Edits to a nanobody against proteasome assembly chaperone 3

The target is proteasome assembly chaperone 3 from Nitrososphaerota.

Target sequence: MTDKLVDEILSLNDELFHLSILKYTNGYLVSVSEGKEPTLGSISLSLKQSNLVNTTIITPSLFSPMVPQLVSELASESSNGIGISSVYLTKDLKPDTVISIIETIKSHLKKL

Starting nanobody (numbered sequentially, without an antibody scheme): EVQLVESGGGLVQAGGSLRLSCVASGISVSTAPLAWYRQPPGNERDWVATIYERYLWYADSVKGRFTVSRDNAKNTLYLQMNSLEPEDTATYYCWDVKRKIWGQGTLVTVSS

This is the structural model for those sequences.
Amino acid sequence: MTDKLVDEILSLNDELFHLSILKYTNGYLVSVSEGKEPTLGSISLSLKQSNLVNTTIITPSLFSPMVPQLVSELASESSNGIGISSVYLTKDLKPDTVISIIETIKSHLKKL
Amino acid sequence: EVQLVESGGGLVQAGGSLRLSCVASGISVSTAPLAWYRQPPGNERDWVATIYERYLWYADSVKGRFTVSRDNAKNTLYLQMNSLEPEDTATYYCWDVKRKIWGQGTLVTVSS
């Protein structure tokens, strides 16, 4: 069983996003979905070993393709381990929306 | 106190190149989420590019022509603008995305 769950609706720039974070002993699984419902999207995997983070794109994103990478890397950095992201988008995001999502995730990861 | 000071603007002919600088104080350009925006005469500010850690994003209108880079030793963000067009005429601003701080702007005029 997973130990910890974040499950939250974000309202950013008049858009809604569903955020989910599952904590594991060696990492995080982070899901970001446009809308209110959790939807699997583009998947990236990051692994931190020593001072390096390596990211593998599992399923590329049609929209804002760097976002899955940013999320998985933040998850990896924060756990000093494995970060897995799922990001579902139906359009490109404005830069401020991207940063707001990442900063919200960062804030949650500091609490977990 | 965080300050951002842009420089390097001027008059350039279409097809020309120009490099803008944004000198930061009170933050580190290596870690802060920073962006370039531009405001064409009589218009709203438009997003140009964002840099966050090692990730770079560009507006479609500037991809392949503009390049963002850093000099961490000088705590400076750069915008290299190539193949300039009259539509690139604008005041260019450096933006701290997290702290929501603008620089003063530097004017770029591209003549035909």
């Amino acid at each position: 069983m997973t130990d910890k769950l974040v499950d939250e609706i974000l309202s950013l720039n008049d858009e809604l996003f569903h955020l989910s974070i599952l904590k594991y002993t060696n990492g995080y699984l982070v899901s970001v979905s446009e809308g209110k419902e959790p939807t699997l999207g583009s998947i990236s995997l990051s692994l931190k070993q020593s001072n390096l983070v390596n990211t593998t794109i599992i399923t590329p994103s049609l929209f804002s393709p760097m976002v899955p990478q940013l999320v998985s890397e933040l998850a990896s950095e924060s756990s000093n381990g494995i970060g897995i992201s799922s990001v579902y988008l139906t359009k490109d995001l404005k830069p401020d929306t991207v940063i707001s999502i990442i900063e919200t995730i960062k804030s949650h990861l500091k609490k977990l | 106190e965080v300050q951002l000071v842009e420089s390097g603007g001027g008059l350039v002919q279409a097809g020309g190149s120009l490099r803008l600088s944004c000198v930061a104080s009170g933050i580190s350009v290596s870690t802060a989420p920073l962006a370039w925006y531009r405001q064409p005469p009589g218009n709203e500010r438009d997003w140009v590019a964002t840099i966050y850690e090692r990730y770079l994003w560009y507006a479609d209108s500037v991809k392949g022509r503009f390049t963002v880079s850093r000099d961490n030793a000088k705590n400076t963000l750069y915008l290299q603008m190539n193949s300039l067009e009259p539509e690139d005429t604008a005041t260019y601003y450096c933006w701290d995305v997290k702290r929501k701080i603008w620089g003063q702007g530097t004017l770029v005029t591209v003549s035909s």

All structures and binding outcomes here are computed, and none is measured.

Trial 1. T50I/W57N edits CDR2 of the starting design, the first reference. T50 rests on target P95, and W57 on target M66 and L70. Per the model, the pair probably boosts affinity greatly, and it becomes the reference. I50 reaches both M66 and P95, N57 only grazes the target near S64 and D92, and binder A35 and Y37 join the contact with P95. Isoleucine plausibly suits this nonpolar patch better than threonine, although neither edit is isolated.

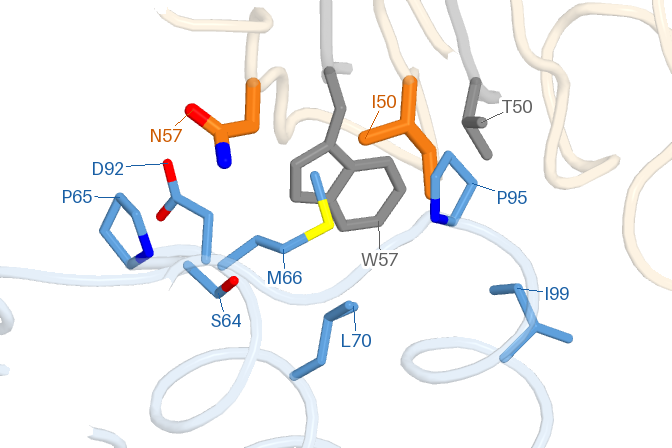
W57N and T50I near target M66, L70, D92 and P95, with old side chains gray, new ones orange and target residues blue. Only one of the repeated predictions is pictured each time, with dashes for its possible hydrogen bonds; a bond that most other predictions lack is treated as absent in the text.

Trial 2. In P33N/I50F/R54L/L56N, P33 of CDR1 touches target I99, I50 touches M66 and P95, R54 forms a salt bridge with target E73, and L56 grazes M66. Following these edits, predicted binding is reduced, and the reference stays. F50 extends to target V98 and I99, and N33 keeps its contact, but L54 leaves the interface. The lost salt bridge may outweigh the added packing.

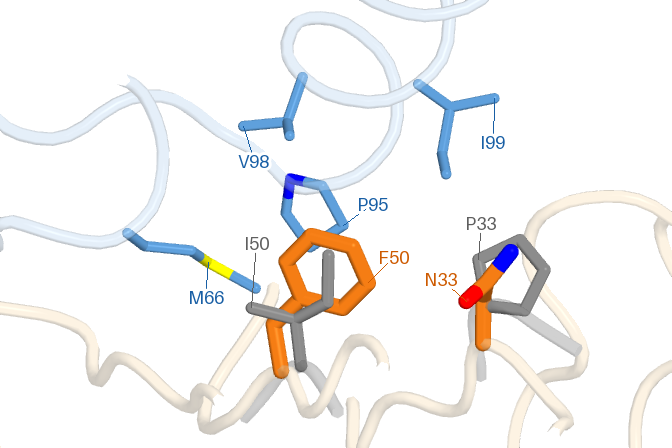
I50F and P33N beside target M66, P95, V98 and I99.

Trial 3. I50R/W95F replaces I50, against target M66 and P95, and CDR3 residue W95, against target D96. The computed call on binding is strongly unfavorable, so neither edit is kept. The model cannot place the binder reliably. Burying arginine's charge in a nonpolar patch is a likely cause, though W95F may contribute.

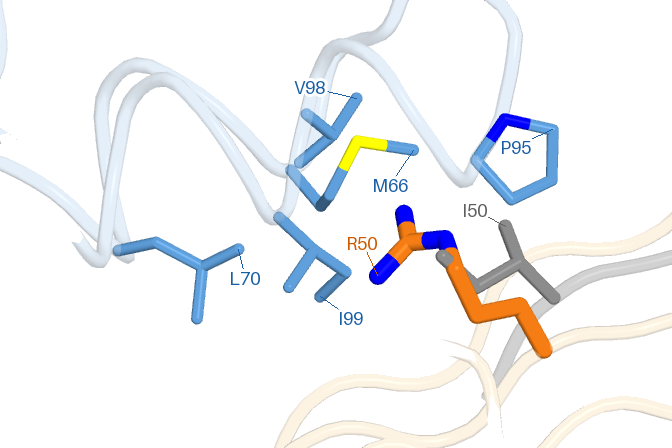
I50R among target M66, L70, P95, V98 and I99.

Trial 4. Y52W/L56F changes Y52, which lies on target L70 and I99 and hydrogen-bonds to K106, and the peripheral L56 near M66. After these edits, the binder is expected to bind much more loosely, and the reference stands. W52 touches I99 and I102 without the K106 bond, F56 meets M66, and binder Y55 loses its bond to target E73. The larger rings may disturb CDR2's polar contacts.

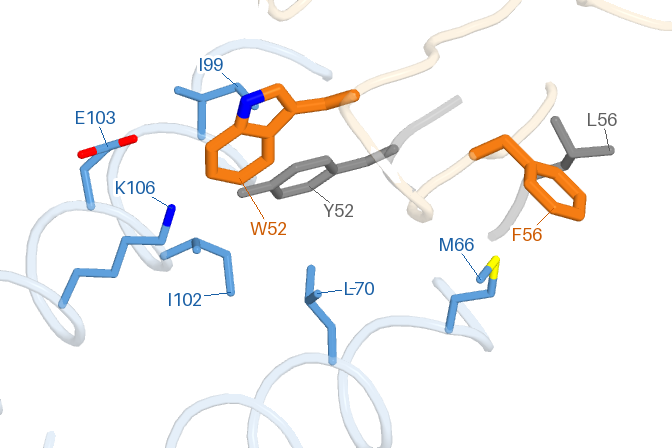
Y52W and L56F near target M66, L70, I99, I102 and K106.

Trial 5. S28T/I50T/N57F/V97G alters S28, away from the interface, I50 on target M66 and P95, N57 near S64 and D92, and CDR3 residue V97 on P95, D96 and I99. If these edits were made, the model predicts that binding would be severely compromised, so they are dropped. No reliable complex emerges. Shrinking both I50 and V97 plausibly removes too much nonpolar contact around target P95.

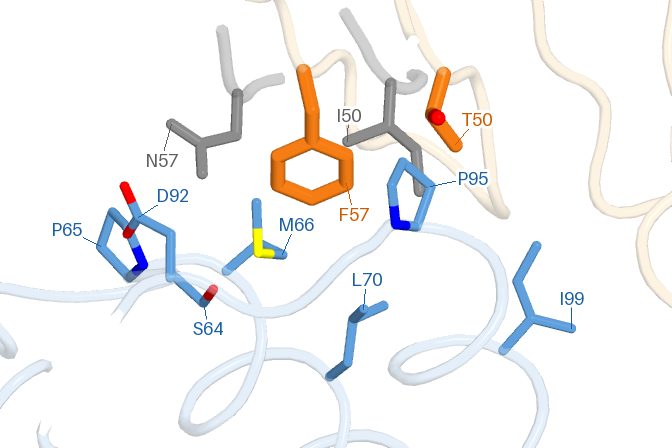
I50T and N57F near target S64, M66, D92, P95 and I99.

Trial 6. S28N/L56D changes S28, which makes no lasting contact, and L56, which brushes target M66. The variant is predicted to bind better and becomes the reference. N28 stays clear, D56 only skims target S64 and M66, and binder N57 gains a hydrogen bond to target D92. The direct contacts explain little, but aspartate may favor a loop shape that positions N57.

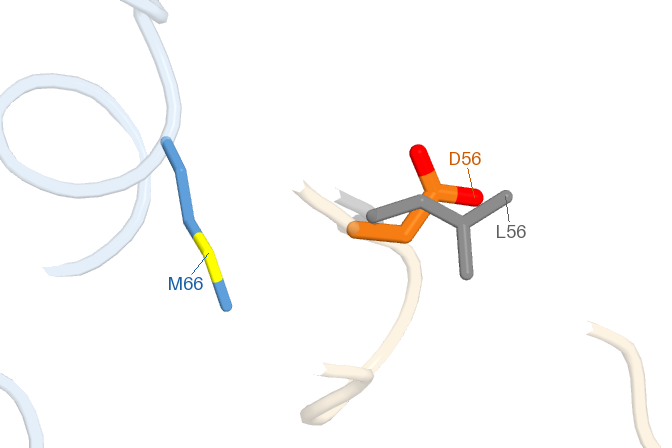
L56D beside target M66.

Trial 7. In A35M/R54L/N57Y/K100N, A35 touches target P95, R54 bonds to target T55 and E73, N57 hydrogen-bonds to S64 and D92, and K100 grazes D96. Per the model, the set probably lowers affinity sharply, and it is discarded. The binder shifts: M35 retains P95, Y57 retains D92 and N100 meets I99, but L54 holds nothing. Losing the E73 salt bridge again is a plausible cost, as is added bulk at 35 and 57.

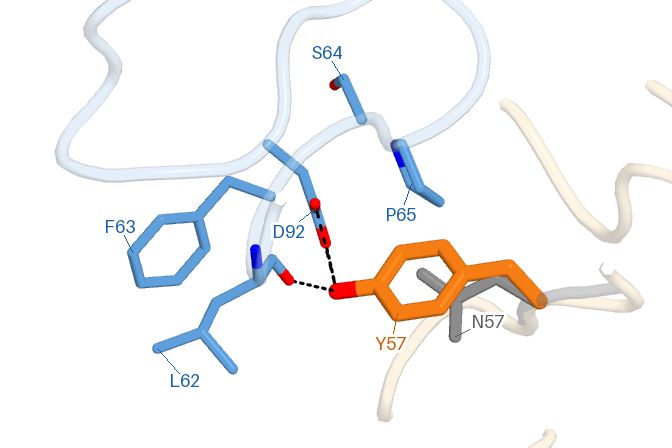
N57Y near target F63, S64, P65 and D92, with the old binder laid onto the new pose.

Trial 8. I50T/N57F replaces I50, now against target M66, P95 and I99, and N57, bonded to S64 and D92. Following this pair, computed binding is greatly reduced, and the reference holds. In a shifted pose, T50 touches only P95, F57 lies on M66 and P95, and binder E53 approaches the like-charged target E103. The ring apparently cannot make up for the lost packing and hydrogen bonds.

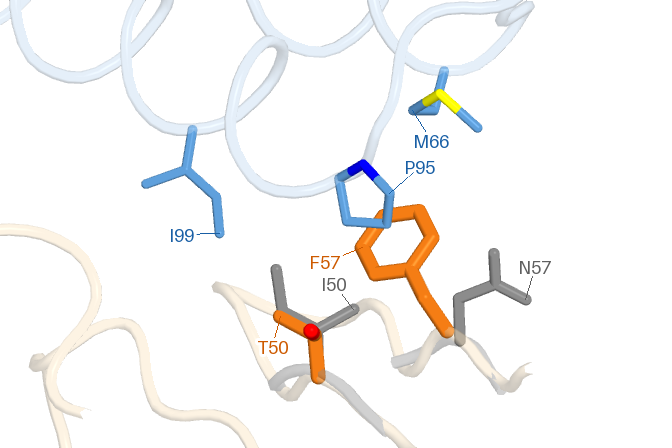
N57F and I50T near target M66, P95 and I99, with the old binder laid onto the new pose.

Trial 9. Y52H/E53I/Y55R/N57F recasts CDR2. Y52 contacts target L70, I99 and K106, E53 touches L70, Y55 spans M66, Q69, L70 and E73, and N57 bonds to S64 and D92. The predicted effect on binding is strongly unfavorable, and nothing is carried forward. The binder's placement is uncertain, perhaps because several hydrogen-bonding side chains are replaced at once.

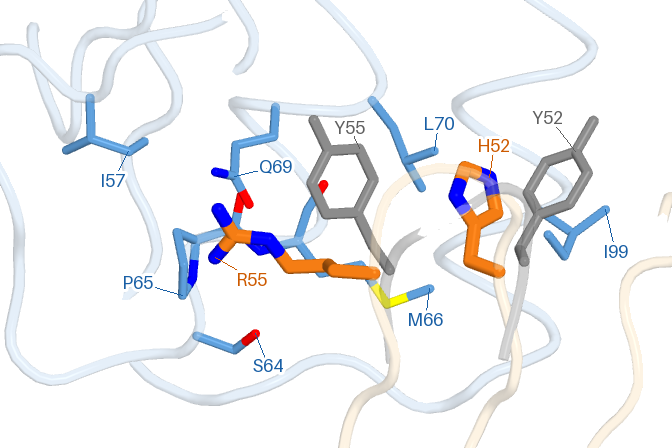
Y55R and Y52H near target M66, Q69, L70 and I99, with the variant laid onto the earlier design's pose.

Trial 10. I50F/E53R/Y55T/W95H changes I50 on target M66, P95 and I99, E53 on L70, Y55 along the helix from M66 to E73, and W95, which grazes D96. After these edits, the binder is predicted to bind more tightly, and it becomes the reference. F50 adds target V98, and R53 keeps L70 while forming a salt bridge with E77. T55 retains only M66 and Q69, and H95 sits clear. Fuller packing at 50 and better charge pairing are both candidate reasons.

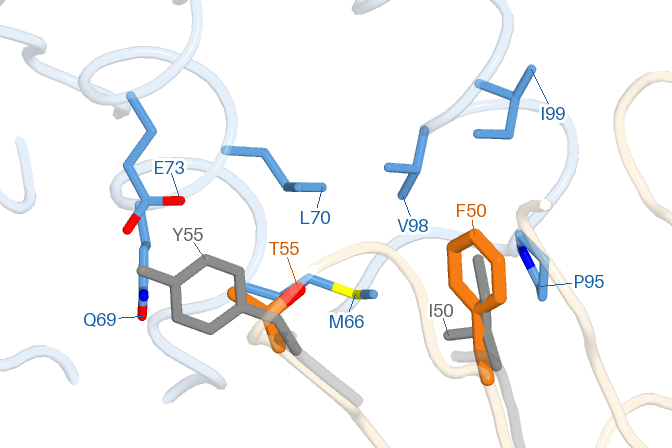
Y55T and I50F beside target M66, Q69, E73, P95, V98 and I99.

Trial 11. N57F/V97G replaces N57, hydrogen-bonded to target D92, and V97, against P95, D96 and I99. With these edits, modelled binding would probably be badly compromised, so the reference stays. F57 meets target P65 and M66 without the D92 bond, while G97 scarcely reaches I99. Binder Y52 also loses I99 and K106, and framework K63 loses its salt bridge to D92, suggesting a loosening beyond the edited sites.

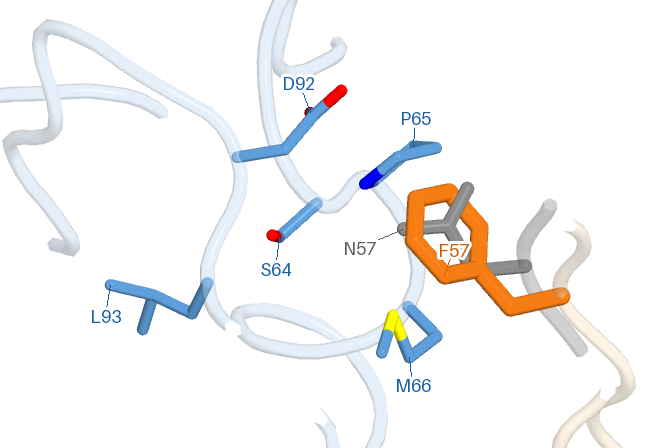
N57F near target S64, P65, M66 and D92.

Trial 12. F50T/R53E replaces F50, which covers target M66, P95, V98 and I99, and R53, which touches L70 and pairs with E77. The variant is predicted to bind far worse and is set aside. T50 reaches only M66, and E53 keeps L70 without the salt bridge. Threonine seems too small and polar for this patch, though the charge reversal may also matter.

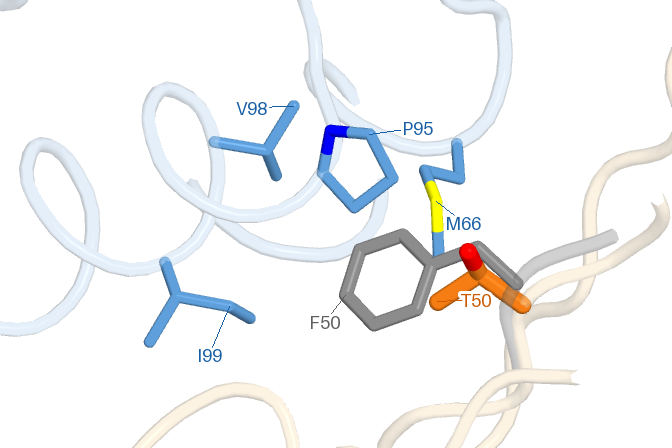
F50T facing target M66, P95, V98 and I99.

Trial 13. F50V/Y52L edits F50, on the same patch, and Y52, on target L70, I99 and K106. Per the model, the pair probably lowers affinity, and it is not kept. V50 holds M66 and P95, and L52 only L70. Both lose I99, and leucine cannot bond to K106, so nonpolar character alone appears insufficient without the rings' reach.

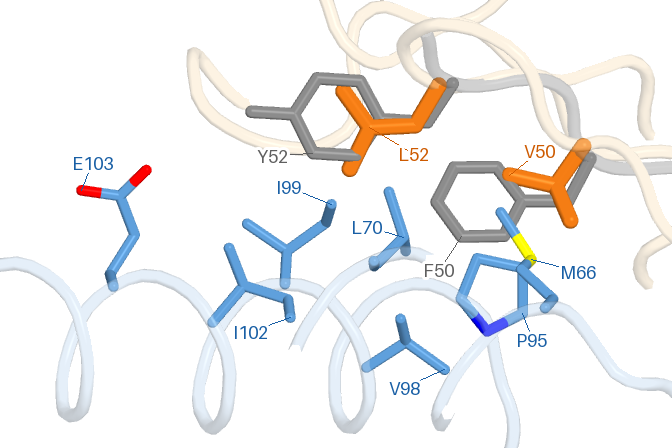
Y52L and F50V near target M66, L70, P95, V98 and I99.

Trial 14. F50I/I51T/R53G/R54T changes F50 in the nonpolar patch, I51 at the fringe of target M66, R53, paired with E77, and R54, bound to E73 and the backbone of target V53. Following these edits, predicted binding is reduced, and the reference remains. I50 keeps M66 and P95, T51 and G53 are out of contact, and T54 hydrogen-bonds to Q69. That bond probably cannot offset the lost salt bridges and packing.

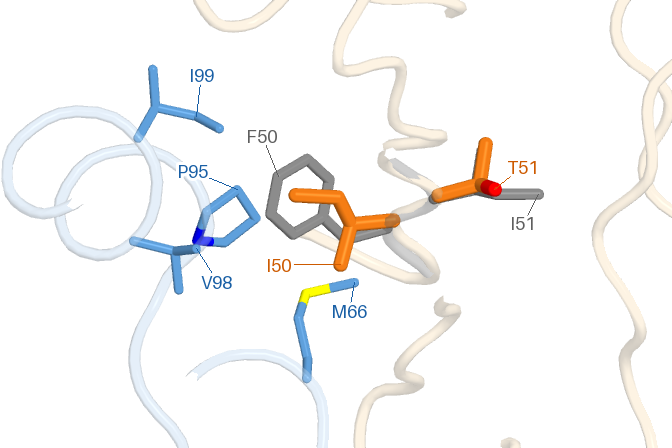
F50I and I51T near target M66, P95, V98 and I99.

Trial 15. R53E/T55Y restores two starting residues, replacing R53 on target L70 and E77 and T55 on M66 and Q69. The computed call on binding is neutral, and the reference is retained. E53 forgoes the E77 salt bridge, while Y55 regains L70 and a hydrogen bond to E73. The effects may cancel, or both may be small. Since this variant keeps F50 and H95, one or both likely account for trial 10's gain.

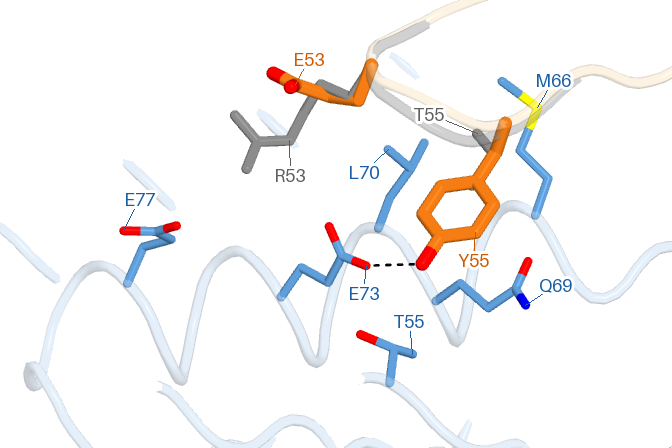
T55Y and R53E beside target M66, Q69, L70, E73 and E77.

Trial 16. F50V/R54F/D56L/V97F alters F50 in the nonpolar patch, R54 on target V53 and E73, D56 near S64 and M66, and V97 on P95, D96 and I99. After these edits, the binder is expected to bind far more loosely, and they are dropped. The model finds no dependable pose. Less packing at 50, a lost salt bridge and crowding at 97 could each contribute.

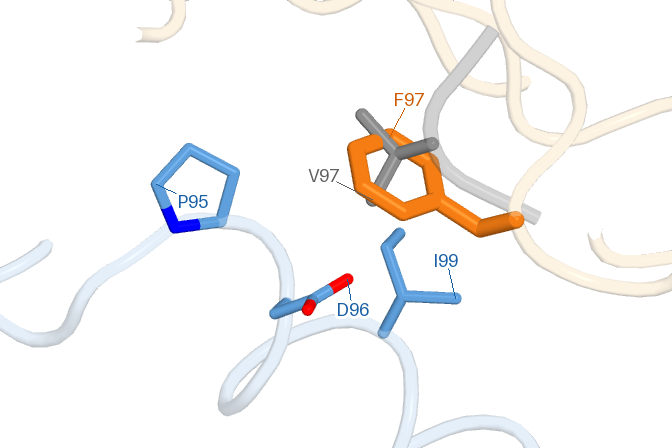
V97F beside target P95, D96 and I99.

Trial 17. F50T/N57M replaces F50, over target M66, P95, V98 and I99, and N57, against S64 and bonded to D92. If the pair were introduced, the model predicts that binding would be heavily compromised, so the reference stands. T50 again touches only M66, M57 lies on S64 and M66 without the D92 bond, and binder Y52 loses K106. As in trial 12, an underfilled patch is a likely cause.

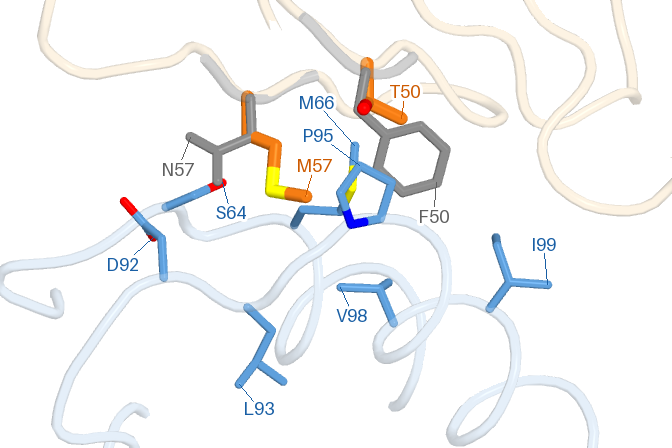
N57M and F50T near target S64, M66, D92, P95 and I99.

Trial 18. V97R/K98T edits CDR3, where V97 touches target P95, D96 and I99, and K98 forms a salt bridge with E103 near the like-charged K106. The variant is predicted to bind much worse and is not adopted. R97 pairs with D96 and touches I99 but leaves P95, T98 disengages, and binder Y52 loses I99 and K106. The new salt bridge apparently does not repay valine's compact fit and the bridge to E103.

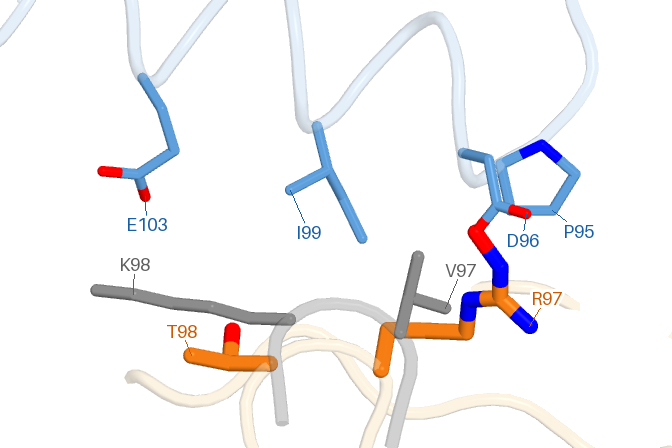
V97R and K98T near target P95, D96, I99 and E103.

The best design is that of trial 10, carrying S28N/T50F/E53R/Y55T/L56D/W57N/W95H relative to the start. It is predicted to bind far better than the start, with a confidently modelled interface.

Final sequence: EVQLVESGGGLVQAGGSLRLSCVASGINVSTAPLAWYRQPPGNERDWVAFIYRRTDNYADSVKGRFTVSRDNAKNTLYLQMNSLEPEDTATYYCHDVKRKIWGQGTLVTVSS

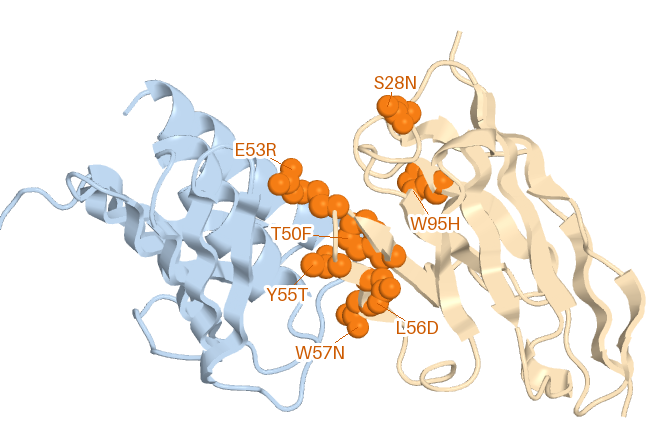
The final complex, with the target pale blue, the binder pale orange and side chains that differ from the start as orange spheres.

The predictions favor a well-filled nonpolar center on target M66, L70, P95, V98 and I99. Binder position 50 does best with a large hydrophobic side chain, phenylalanine ahead of isoleucine, supported by compact V97, with P33 and W47 alongside. Tyrosine suits position 52, combining packing with a hydrogen bond to target K106.

Around this center, the predictions favor polar partners for the target's acidic residues: binder R54 for E73, K98 for E103, and N57 and K63 for D92. Positions 53 and 55 are more permissive, with arginine and threonine performing about as well as glutamate and tyrosine, and position 56 accepts aspartate. The models disfavor small or charged residues at 50, bulky ones at 57, loss of R54, and the tested replacements of Y52 and V97. Because every trial combines edits, these preferences for individual positions remain inferences.